# Reading a Binder Interface One Edit at a Time: DUF3297 from Ideonella

The target is a DUF3297 family protein from the bacterium Ideonella, perhaps one domain of it.

Target sequence: MTEATTRPELPDHLSTDPKSPFYNAQVFEHDIGIRFNGNERRDVAEYCVSEGWIKVPVGNKVDRKGQPLLIKLKGPVEAYYL

The site mixes grease and charge. Strands present Phe36, Val56, Pro57, Ile71 and Leu73, with Lys72 and Lys74 among them. Nearby loops add Asn37, Asn39, Arg41, Val58, Lys61, Arg64 and Leu69. A partner must therefore cover an oily patch while answering several positive charges.

The starting binder is a 93-residue minibinder that meets this site mainly with its first two helices.

Starting design: GDKEEFYRELKEIIIAIANEFFQQFRETGSAAFRANIIANFREAIFEFMEDYGFEDEFKNEEEYREFEEYLRRFFRGIGRIFEAFEDEEDENR

Folding the sequences together gives this model.
């Protein structure tokens, strides 16, 4: 049985960065899976289903702010609760 | 100095991005992704440059030309590698 107050619908655009306007703490109370180009990925920091992209870290590199360097990969995206 | 370290770090980041695209090229069953691999790589580099704030770094023409030539060499190399992968796949399929 799914409790309506504990599992919102997955948004079209979601970010793991708490400073992002696309962050959603309620969604992150649950485990989320991402499939990109038909392959499951566990390293996705941000996605947008309608625009068809994900952002993932690139090796151990960091950006100028000291945060993991992310790159955008374009392709079909599926997001789902695990 | 800081400028030399900056270019070294930039080169390492671009190589890391290229390696991610090589992994995707080898692992994907998507013909559409493979056909668009170079365009997708260029877009990823463009997005990285915007996020990194490169427009502030190119305040004189000489620095921009140096960086542009570096990228052109990198893209030529990447294109040749992708062509080799396509040729190998045709022989194996």
């Amino acid at each position: 049985m799914t409790e309506a107050t504990t599992r919102p619908e997955l948004p079209d655009h979601l970010s793991t960065d708490p400073k992002s306007p696309f962050y959603n703490a309620q969604v992150f109370e649950h485990d989320i899976g991402i499939r990109f180009n038909g392959n499951e990925r566990r390293d996705v920091a941000e996605y947008c289903v309608s625009e068809g992209w994900i952002k993932v870290p690139v090796g151990n590199k960091v950006d100028r702010k000291g945060q993991p360097l992310l790159i955008k990969l374009k392709g079909p995206v599926e997001a789902y609760y695990l | 100095g800081d400028k030399e370290e900056f270019y070294r770090e930039l080169k390492e980041i671009i190589i890391a991005i290229a390696n991610e695209f090589f992994q995707q090229f080898r692992e994907t069953g998507s013909a559409a992704f493979r056909a668009n691999i170079i365009a997708n790589f260029r877009e990823a580099i463009f997005e990285f440059m915007e996020d990194y704030g490169f427009e502030d770094e190119f305040k004189n023409e000489e620095e921009y030309r140096e960086f542009e030539e570096y990228l052109r060499r990198f893209f030529r190399g990447i294109g040749r590698i992708f062509e080799a992968f396509e040729d190998e796949e045709d022989e194996n399929r």

Each variant below edits the working design, meaning the best design so far. Every structure and every verdict here is computed; nobody has measured binding.

## Valine in place of Glu20, aspartate in place of Glu57

Do these two edits, one in helix 1 and one in a loop, undermine what the working design already does well against the target?

Prediction: No, they build on it; the variant binds better. Glu20 pairs with the target's Arg41 and also lies against its Ile71 and Leu73. Val20 gives up the charge pairing but keeps both greasy contacts, which plausibly suit an oily side chain better. Glu57 has a salt bridge with the target's Arg64, and Asp57 shows no steady contact here. The edits came together, so neither earns sole credit. Both are carried forward.

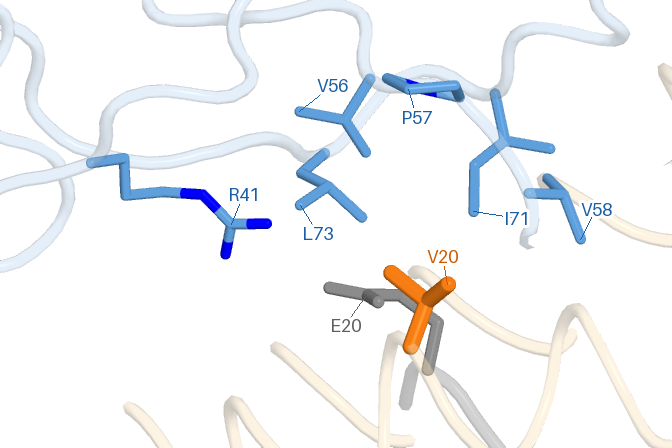
Valine in place of Glu20, near the target's Arg41, Ile71 and Leu73; the old side chain is gray, the new one orange and the target's residues blue. Only one of the repeated predictions is pictured each time, with dashes for its possible hydrogen bonds; the text follows the consensus of the predictions, so the two can differ.

## Tyrosine in place of Ala16, isoleucine in place of Phe21

Do these two helix 1 edits leave binding unchanged?

Prediction: No, binding goes down, and by a lot. Ala16 sits against the target's Lys61, while Phe21 covers Ile71 and Leu73. With both changed, the binder no longer settles into a trustworthy position on the target, so there are no new contacts to interpret. Tyrosine is far bulkier than alanine and may not fit, but the pair cannot be separated. The working design stands.

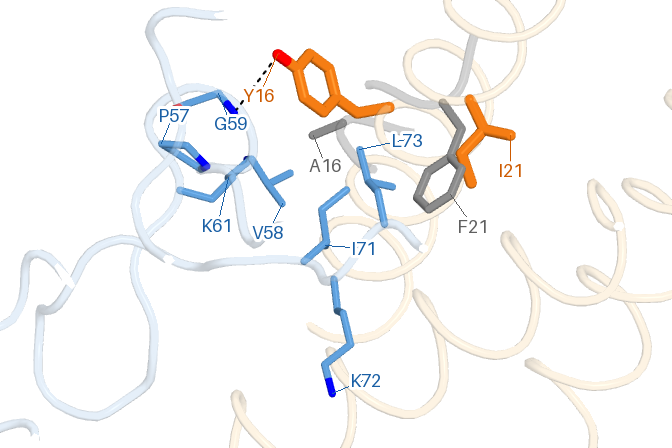
Tyrosine in place of Ala16 and isoleucine in place of Phe21, near the target's Lys61, Ile71 and Leu73.

## Leucine in place of Ile17, tryptophan in place of Asp51

Does this variant lose or gain affinity relative to the working design? A reasoned guess is welcome.

Prediction: It loses affinity, by a wide margin. Ile17, in helix 1, rests on the target's Val58 and Ile71. Asp51, in helix 2, has no steady target contact. The variant yields no reliable docked arrangement, and the contacts cannot say which edit is responsible. Leucine is as greasy as isoleucine, so oiliness alone doesn't explain the result. Neither edit is kept.

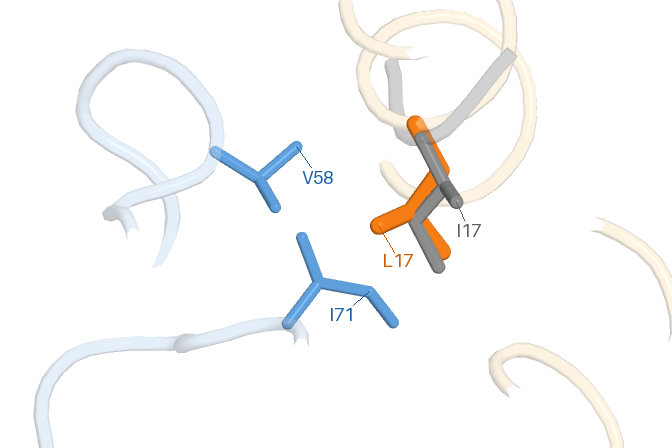
Leucine in place of Ile17, near the target's Val58 and Ile71.

## Glutamate in place of Gln24, alanine in place of Glu27

Does the binder bind the target better with these two helix 1 edits?

Prediction: Yes, better. Gln24 lies against the target's Phe36 and Leu73. Glu24 keeps Phe36, hydrogen-bonds to Asn37 and forms a salt bridge with Arg41, the residue Glu20 once paired with. Glu27 only grazes Asn39, whereas Ala27 hydrogen-bonds to it through its backbone. A negative charge facing Arg41 is a likely benefit, though the two edits share the credit. Both join the working design.

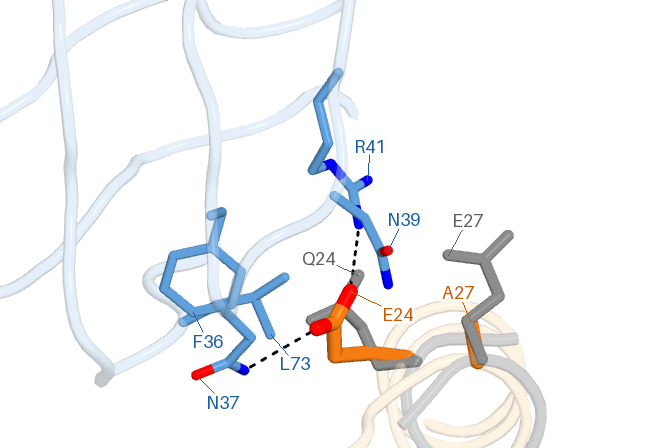
Glutamate in place of Gln24 and alanine in place of Glu27, near the target's Phe36, Asn37, Asn39 and Arg41.

## Alanine in place of Ser30, tyrosine in place of Phe48

Does binding rise after these edits, one in a loop and one in helix 2?

Prediction: No, it falls. Ser30 touches the target's Asn37, and Ala30 loses that contact. Tyr48 still covers Leu69, as Phe48 does, but it brings a polar hydroxyl to a greasy neighbor, which may cost something. Which edit matters more is unresolved. The working design keeps Ser30 and Phe48.

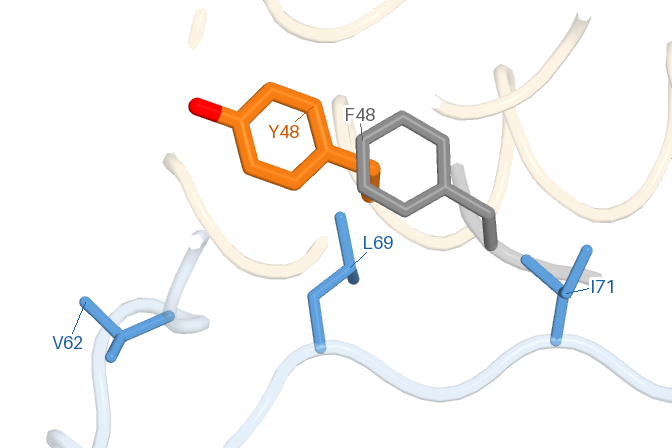
Tyrosine in place of Phe48, near the target's Leu69 and Ile71.

## Asparagine in place of Tyr52

Does this single helix 2 edit undermine what the working design already does well?

Prediction: No, it builds on it, and binding improves. Tyr52 lies against the target's Asp63 and Arg64; Asn52 only brushes Arg64 and Leu69. The gains appear elsewhere: the binder's Ile13 now covers Lys61, and its Phe33 reaches Asn37 and Pro76. A smaller side chain may let the binder settle more closely, though the contacts don't prove it. Asn52 is carried forward.

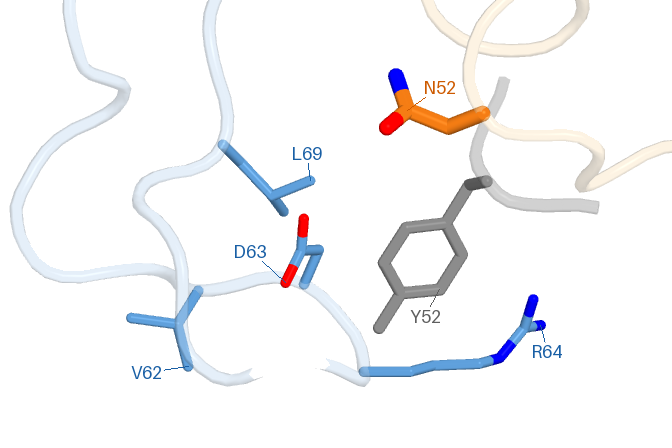
Asparagine in place of Tyr52, near the target's Asp63, Arg64 and Leu69.

## Methionine in place of Phe21, valine in place of Ala44, valine in place of Glu47

Do these three edits leave binding unchanged?

Prediction: No, binding goes down sharply. Met21 still covers the target's Leu73, and Val44 gains a contact with Ile71. But Val47 cannot replace the salt bridge between Glu47 and Lys74, a probable cost of removing a negative charge. The binder's Val20 also leaves Leu73, and its Phe48 leaves Ile71. The three edits can't be ranked by blame, and none is kept.

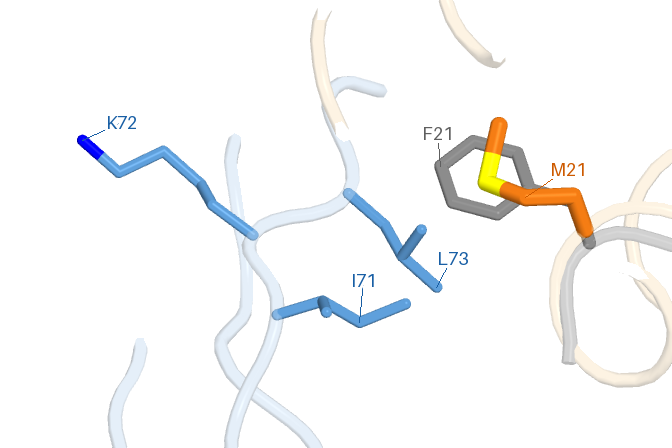
Methionine in place of Phe21, near the target's Ile71, Lys72 and Leu73.

## Tyrosine in place of Ile17

Can you tell whether this variant loses or gains affinity relative to the working design?

Prediction: It loses affinity, heavily. Tyr17 looks well connected: it covers the target's Val58, Leu69 and Ile71 and hydrogen-bonds to the backbone of Leu70. Yet the binder's Glu12 loses its salt bridge with Lys61, Ile13 leaves that same lysine, and Glu24 drops its hydrogen bond to Asn37. The larger side chain probably disturbs its neighbors. More contacts at one position need not mean a better interface. Ile17 stays.

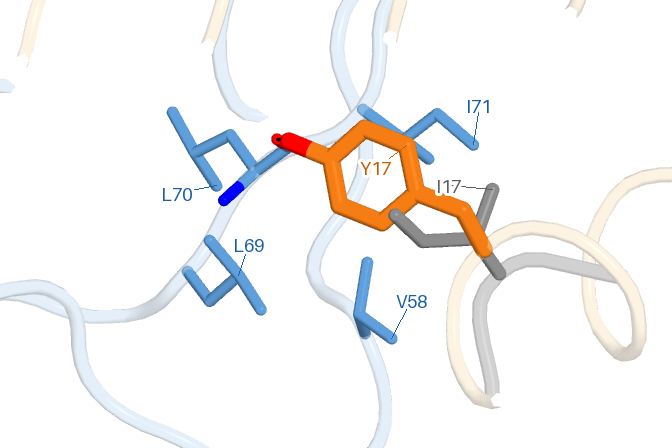
Tyrosine in place of Ile17, near the target's Val58, Leu69, Leu70 and Ile71.

## Histidine in place of Ile13, methionine in place of Phe33, leucine in place of Glu43

Does the binder bind the target better with these three edits?

Prediction: No, much worse. Ile13 covers the target's Lys61 and Leu69, but His13 keeps only the lysine. Phe33 touches Asn37 and Pro76, but Met33 keeps only the asparagine. Leu43 loses the salt bridge Glu43 makes with Lys74, as an uncharged side chain must. Each edit gives something up, and their separate costs are unknown. The working design is unchanged.

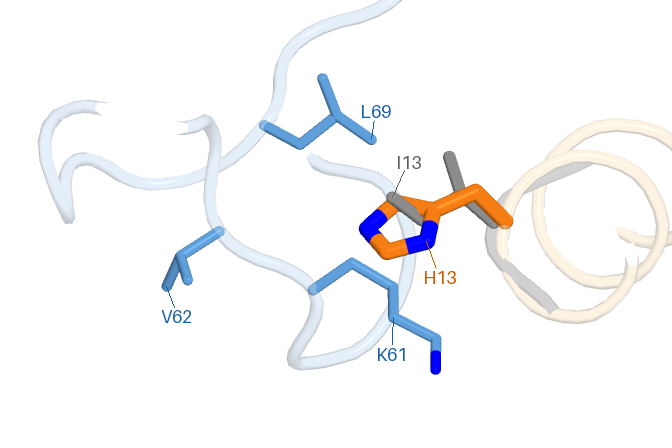
Histidine in place of Ile13, near the target's Lys61 and Leu69.

## Glutamate in place of Ile17, histidine in place of Ala27, tyrosine in place of Asp57

Does binding rise after these three edits?

Prediction: No, it falls steeply, and the binder shifts on the target. Ile17's greasy contacts with Val58 and Ile71 give way to a salt bridge from Glu17 to Arg41. His27 loses the backbone hydrogen bond to Asn39, and Tyr57 loses the salt bridge that Asp57 makes with Arg64 in the working design. A charge in place of grease at position 17 is a likely problem, but the edits aren't isolated. All three are dropped.

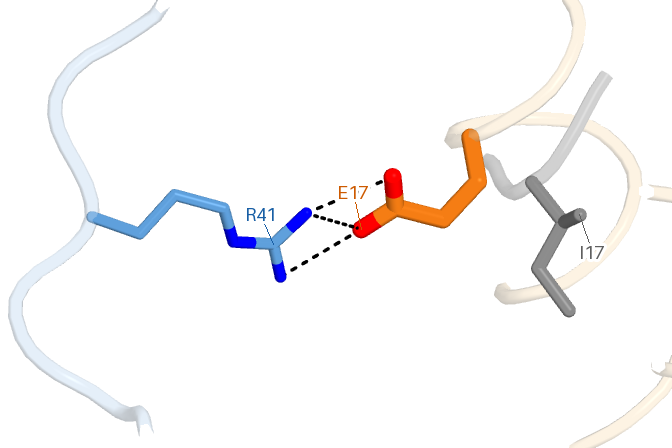
Glutamate in place of Ile17, near the target's Arg41, with the old binder laid onto the new pose.

## Methionine in place of Asn36

Does this helix 2 edit undermine what the working design already does well?

Prediction: No, it keeps pace; binding is about the same. Asn36 hydrogen-bonds to the backbone of the target's Lys74, while Met36 merely grazes Lys74 and Gly75. Hydrogen bonds from the binder's Glu24 to Asn37 and from Ala27 to Asn39 disappear too. The contacts alone would suggest a loss, so they don't explain this result. With no gain, Asn36 remains.

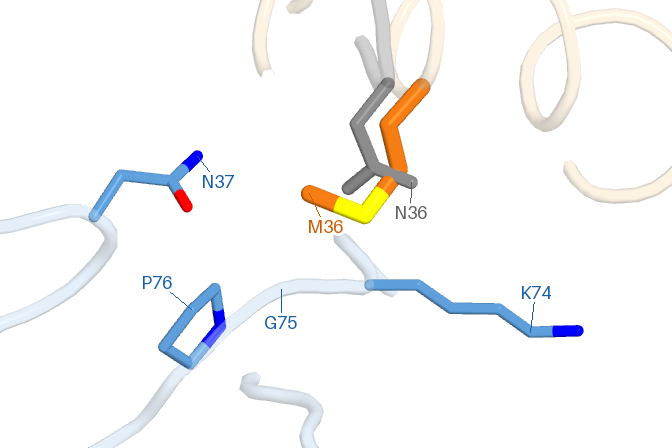
Methionine in place of Asn36, near the target's Asn37, Lys74 and Gly75.

## Tyrosine in place of Phe21, valine in place of Glu47

Do these two edits leave binding unchanged?

Prediction: No, binding goes down. Tyr21 still covers the target's Leu73 and adds a hydrogen bond to the backbone of Lys72. Val47, however, has no steady contact where Glu47 pairs with Lys74, and the lost charge is a plausible cost. The binder's Ile13 also leaves Lys61 and Leu69. The share owed to each edit is unclear, and the working design keeps both original residues.

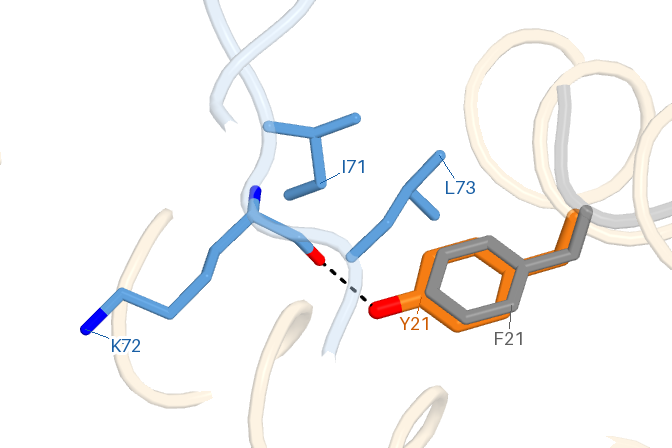
Tyrosine in place of Phe21, near the target's Ile71, Lys72 and Leu73.

## Valine in place of Ile17

Would this variant lose or gain affinity relative to the working design?

Prediction: It loses affinity. Val17 touches the same target residues as Ile17, Val58 and Ile71, but it is smaller and probably fills the space less well. Around it, the binder's Ile13 leaves Lys61, Phe33 leaves Pro76, and Asn36 loses its hydrogen bond to the backbone of Lys74. Ile17 stays again.

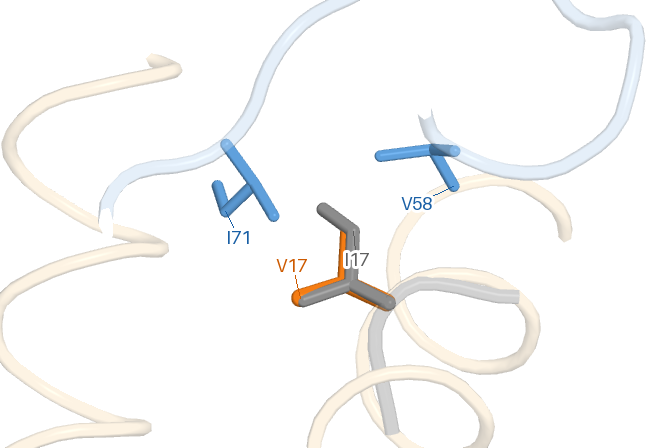
Valine in place of Ile17, near the target's Val58 and Ile71.

## Lysine in place of Glu47

Does the binder bind the target better with this helix 2 edit?

Prediction: No, worse. Glu47 forms a salt bridge with the target's Lys74. Lys47 makes no steady contact, and its positive charge would be expected to repel the lysines there. The binder's Glu12 and Ile13 also lose their contacts with Lys61. Glu47 is retained.

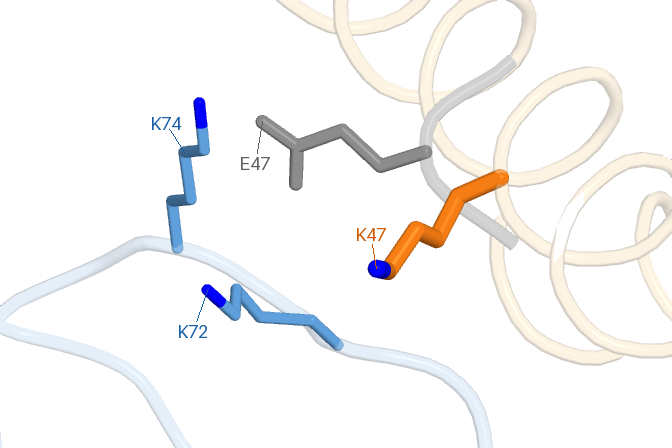
Lysine in place of Glu47, near the target's Lys72 and Lys74.

## Valine in place of Phe21, glutamate in place of Ile37

Does binding rise after these edits, one in each of the first two helices?

Prediction: No, it falls dramatically. Phe21 covers the target's Leu73, and Ile37 only grazes Asn37. Once both change, the binder has no dependable placement on the target. Valine offers much less greasy surface than phenylalanine, a possible cause, but the edit at Ile37 can't be excluded. Neither is carried forward.

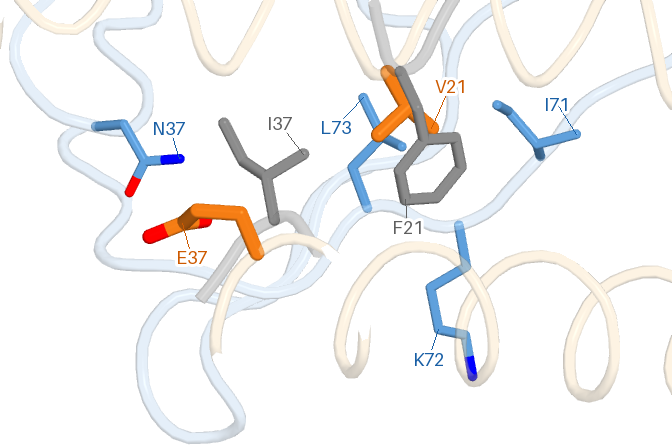
Valine in place of Phe21 and glutamate in place of Ile37, near the target's Asn37, Ile71 and Leu73.

## Serine in place of Glu12, asparagine in place of Ser30, glutamine in place of Ile81

Do these edits, in helix 1, a loop and helix 3, undermine what the working design already does well?

Prediction: No, they build on it, and binding improves. Ser12 swaps Glu12's salt bridge with the target's Lys61 for a hydrogen bond to the same residue. Positions 30 and 81 have no steady target contact before or after. The contacts don't reveal where the gain comes from, and the three edits share it. All are carried forward.

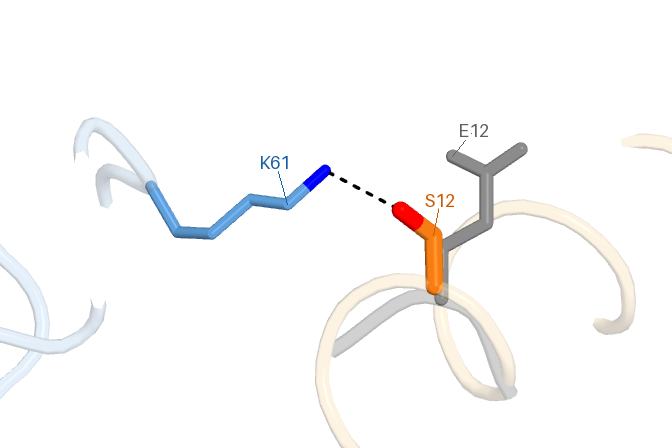
Serine in place of Glu12, near the target's Lys61.

## The overall best

This last variant is the overall best, and it is predicted to bind far better than the starting design.

Final design: GDKEEFYRELKSIIIAIANVFFQEFRATGNAAFRANIIANFREAIFEFMEDNGFEDDFKNEEEYREFEEYLRRFFRGIGRQFEAFEDEEDENR

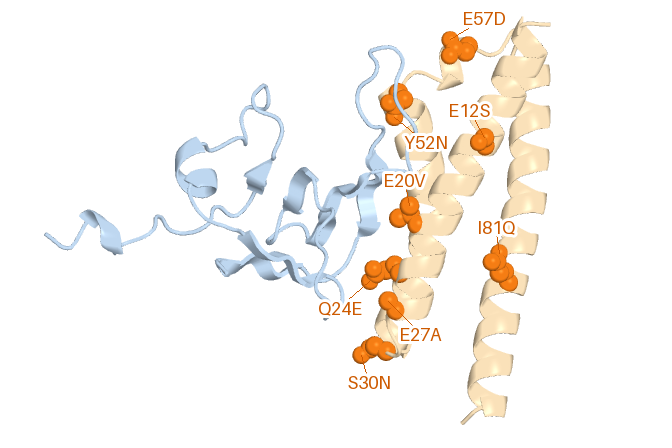
The whole final complex, with the target pale blue, the binder pale orange and the side chains that differ from the start shown as orange spheres.

## What this target wants from a binder

The predictions favor a greasy core on helix 1. Position 17 is the clearest case: isoleucine suits Val58 and Ile71, while valine and tyrosine each do worse alone. Leucine and glutamate also fail there, though in company. Phe21 looks worth keeping against Ile71 and Leu73, since every variant replacing it loses, but always alongside other edits. Val20 fits the same patch.

Around that core, the predictions favor negative charge facing the target's positive residues. Glu47, near Lys72 and Lys74, has the best support: lysine there does worse alone, and both variants with valine do worse too. Glu24 facing Arg41 and Glu43 facing Lys74 fit the pattern, with less certainty. Not every such pairing is essential, since variants that give one up at position 20 or 12 still improve.

At the edges, small side chains can serve well. Asn52 outperforms tyrosine on its own, and Ala27 uses its backbone to reach Asn39. Position 36 tolerates methionine.

What to avoid, then, is resizing Ile17, removing or reversing the charge at Glu47, and judging an edit only by the contacts it adds at its own position.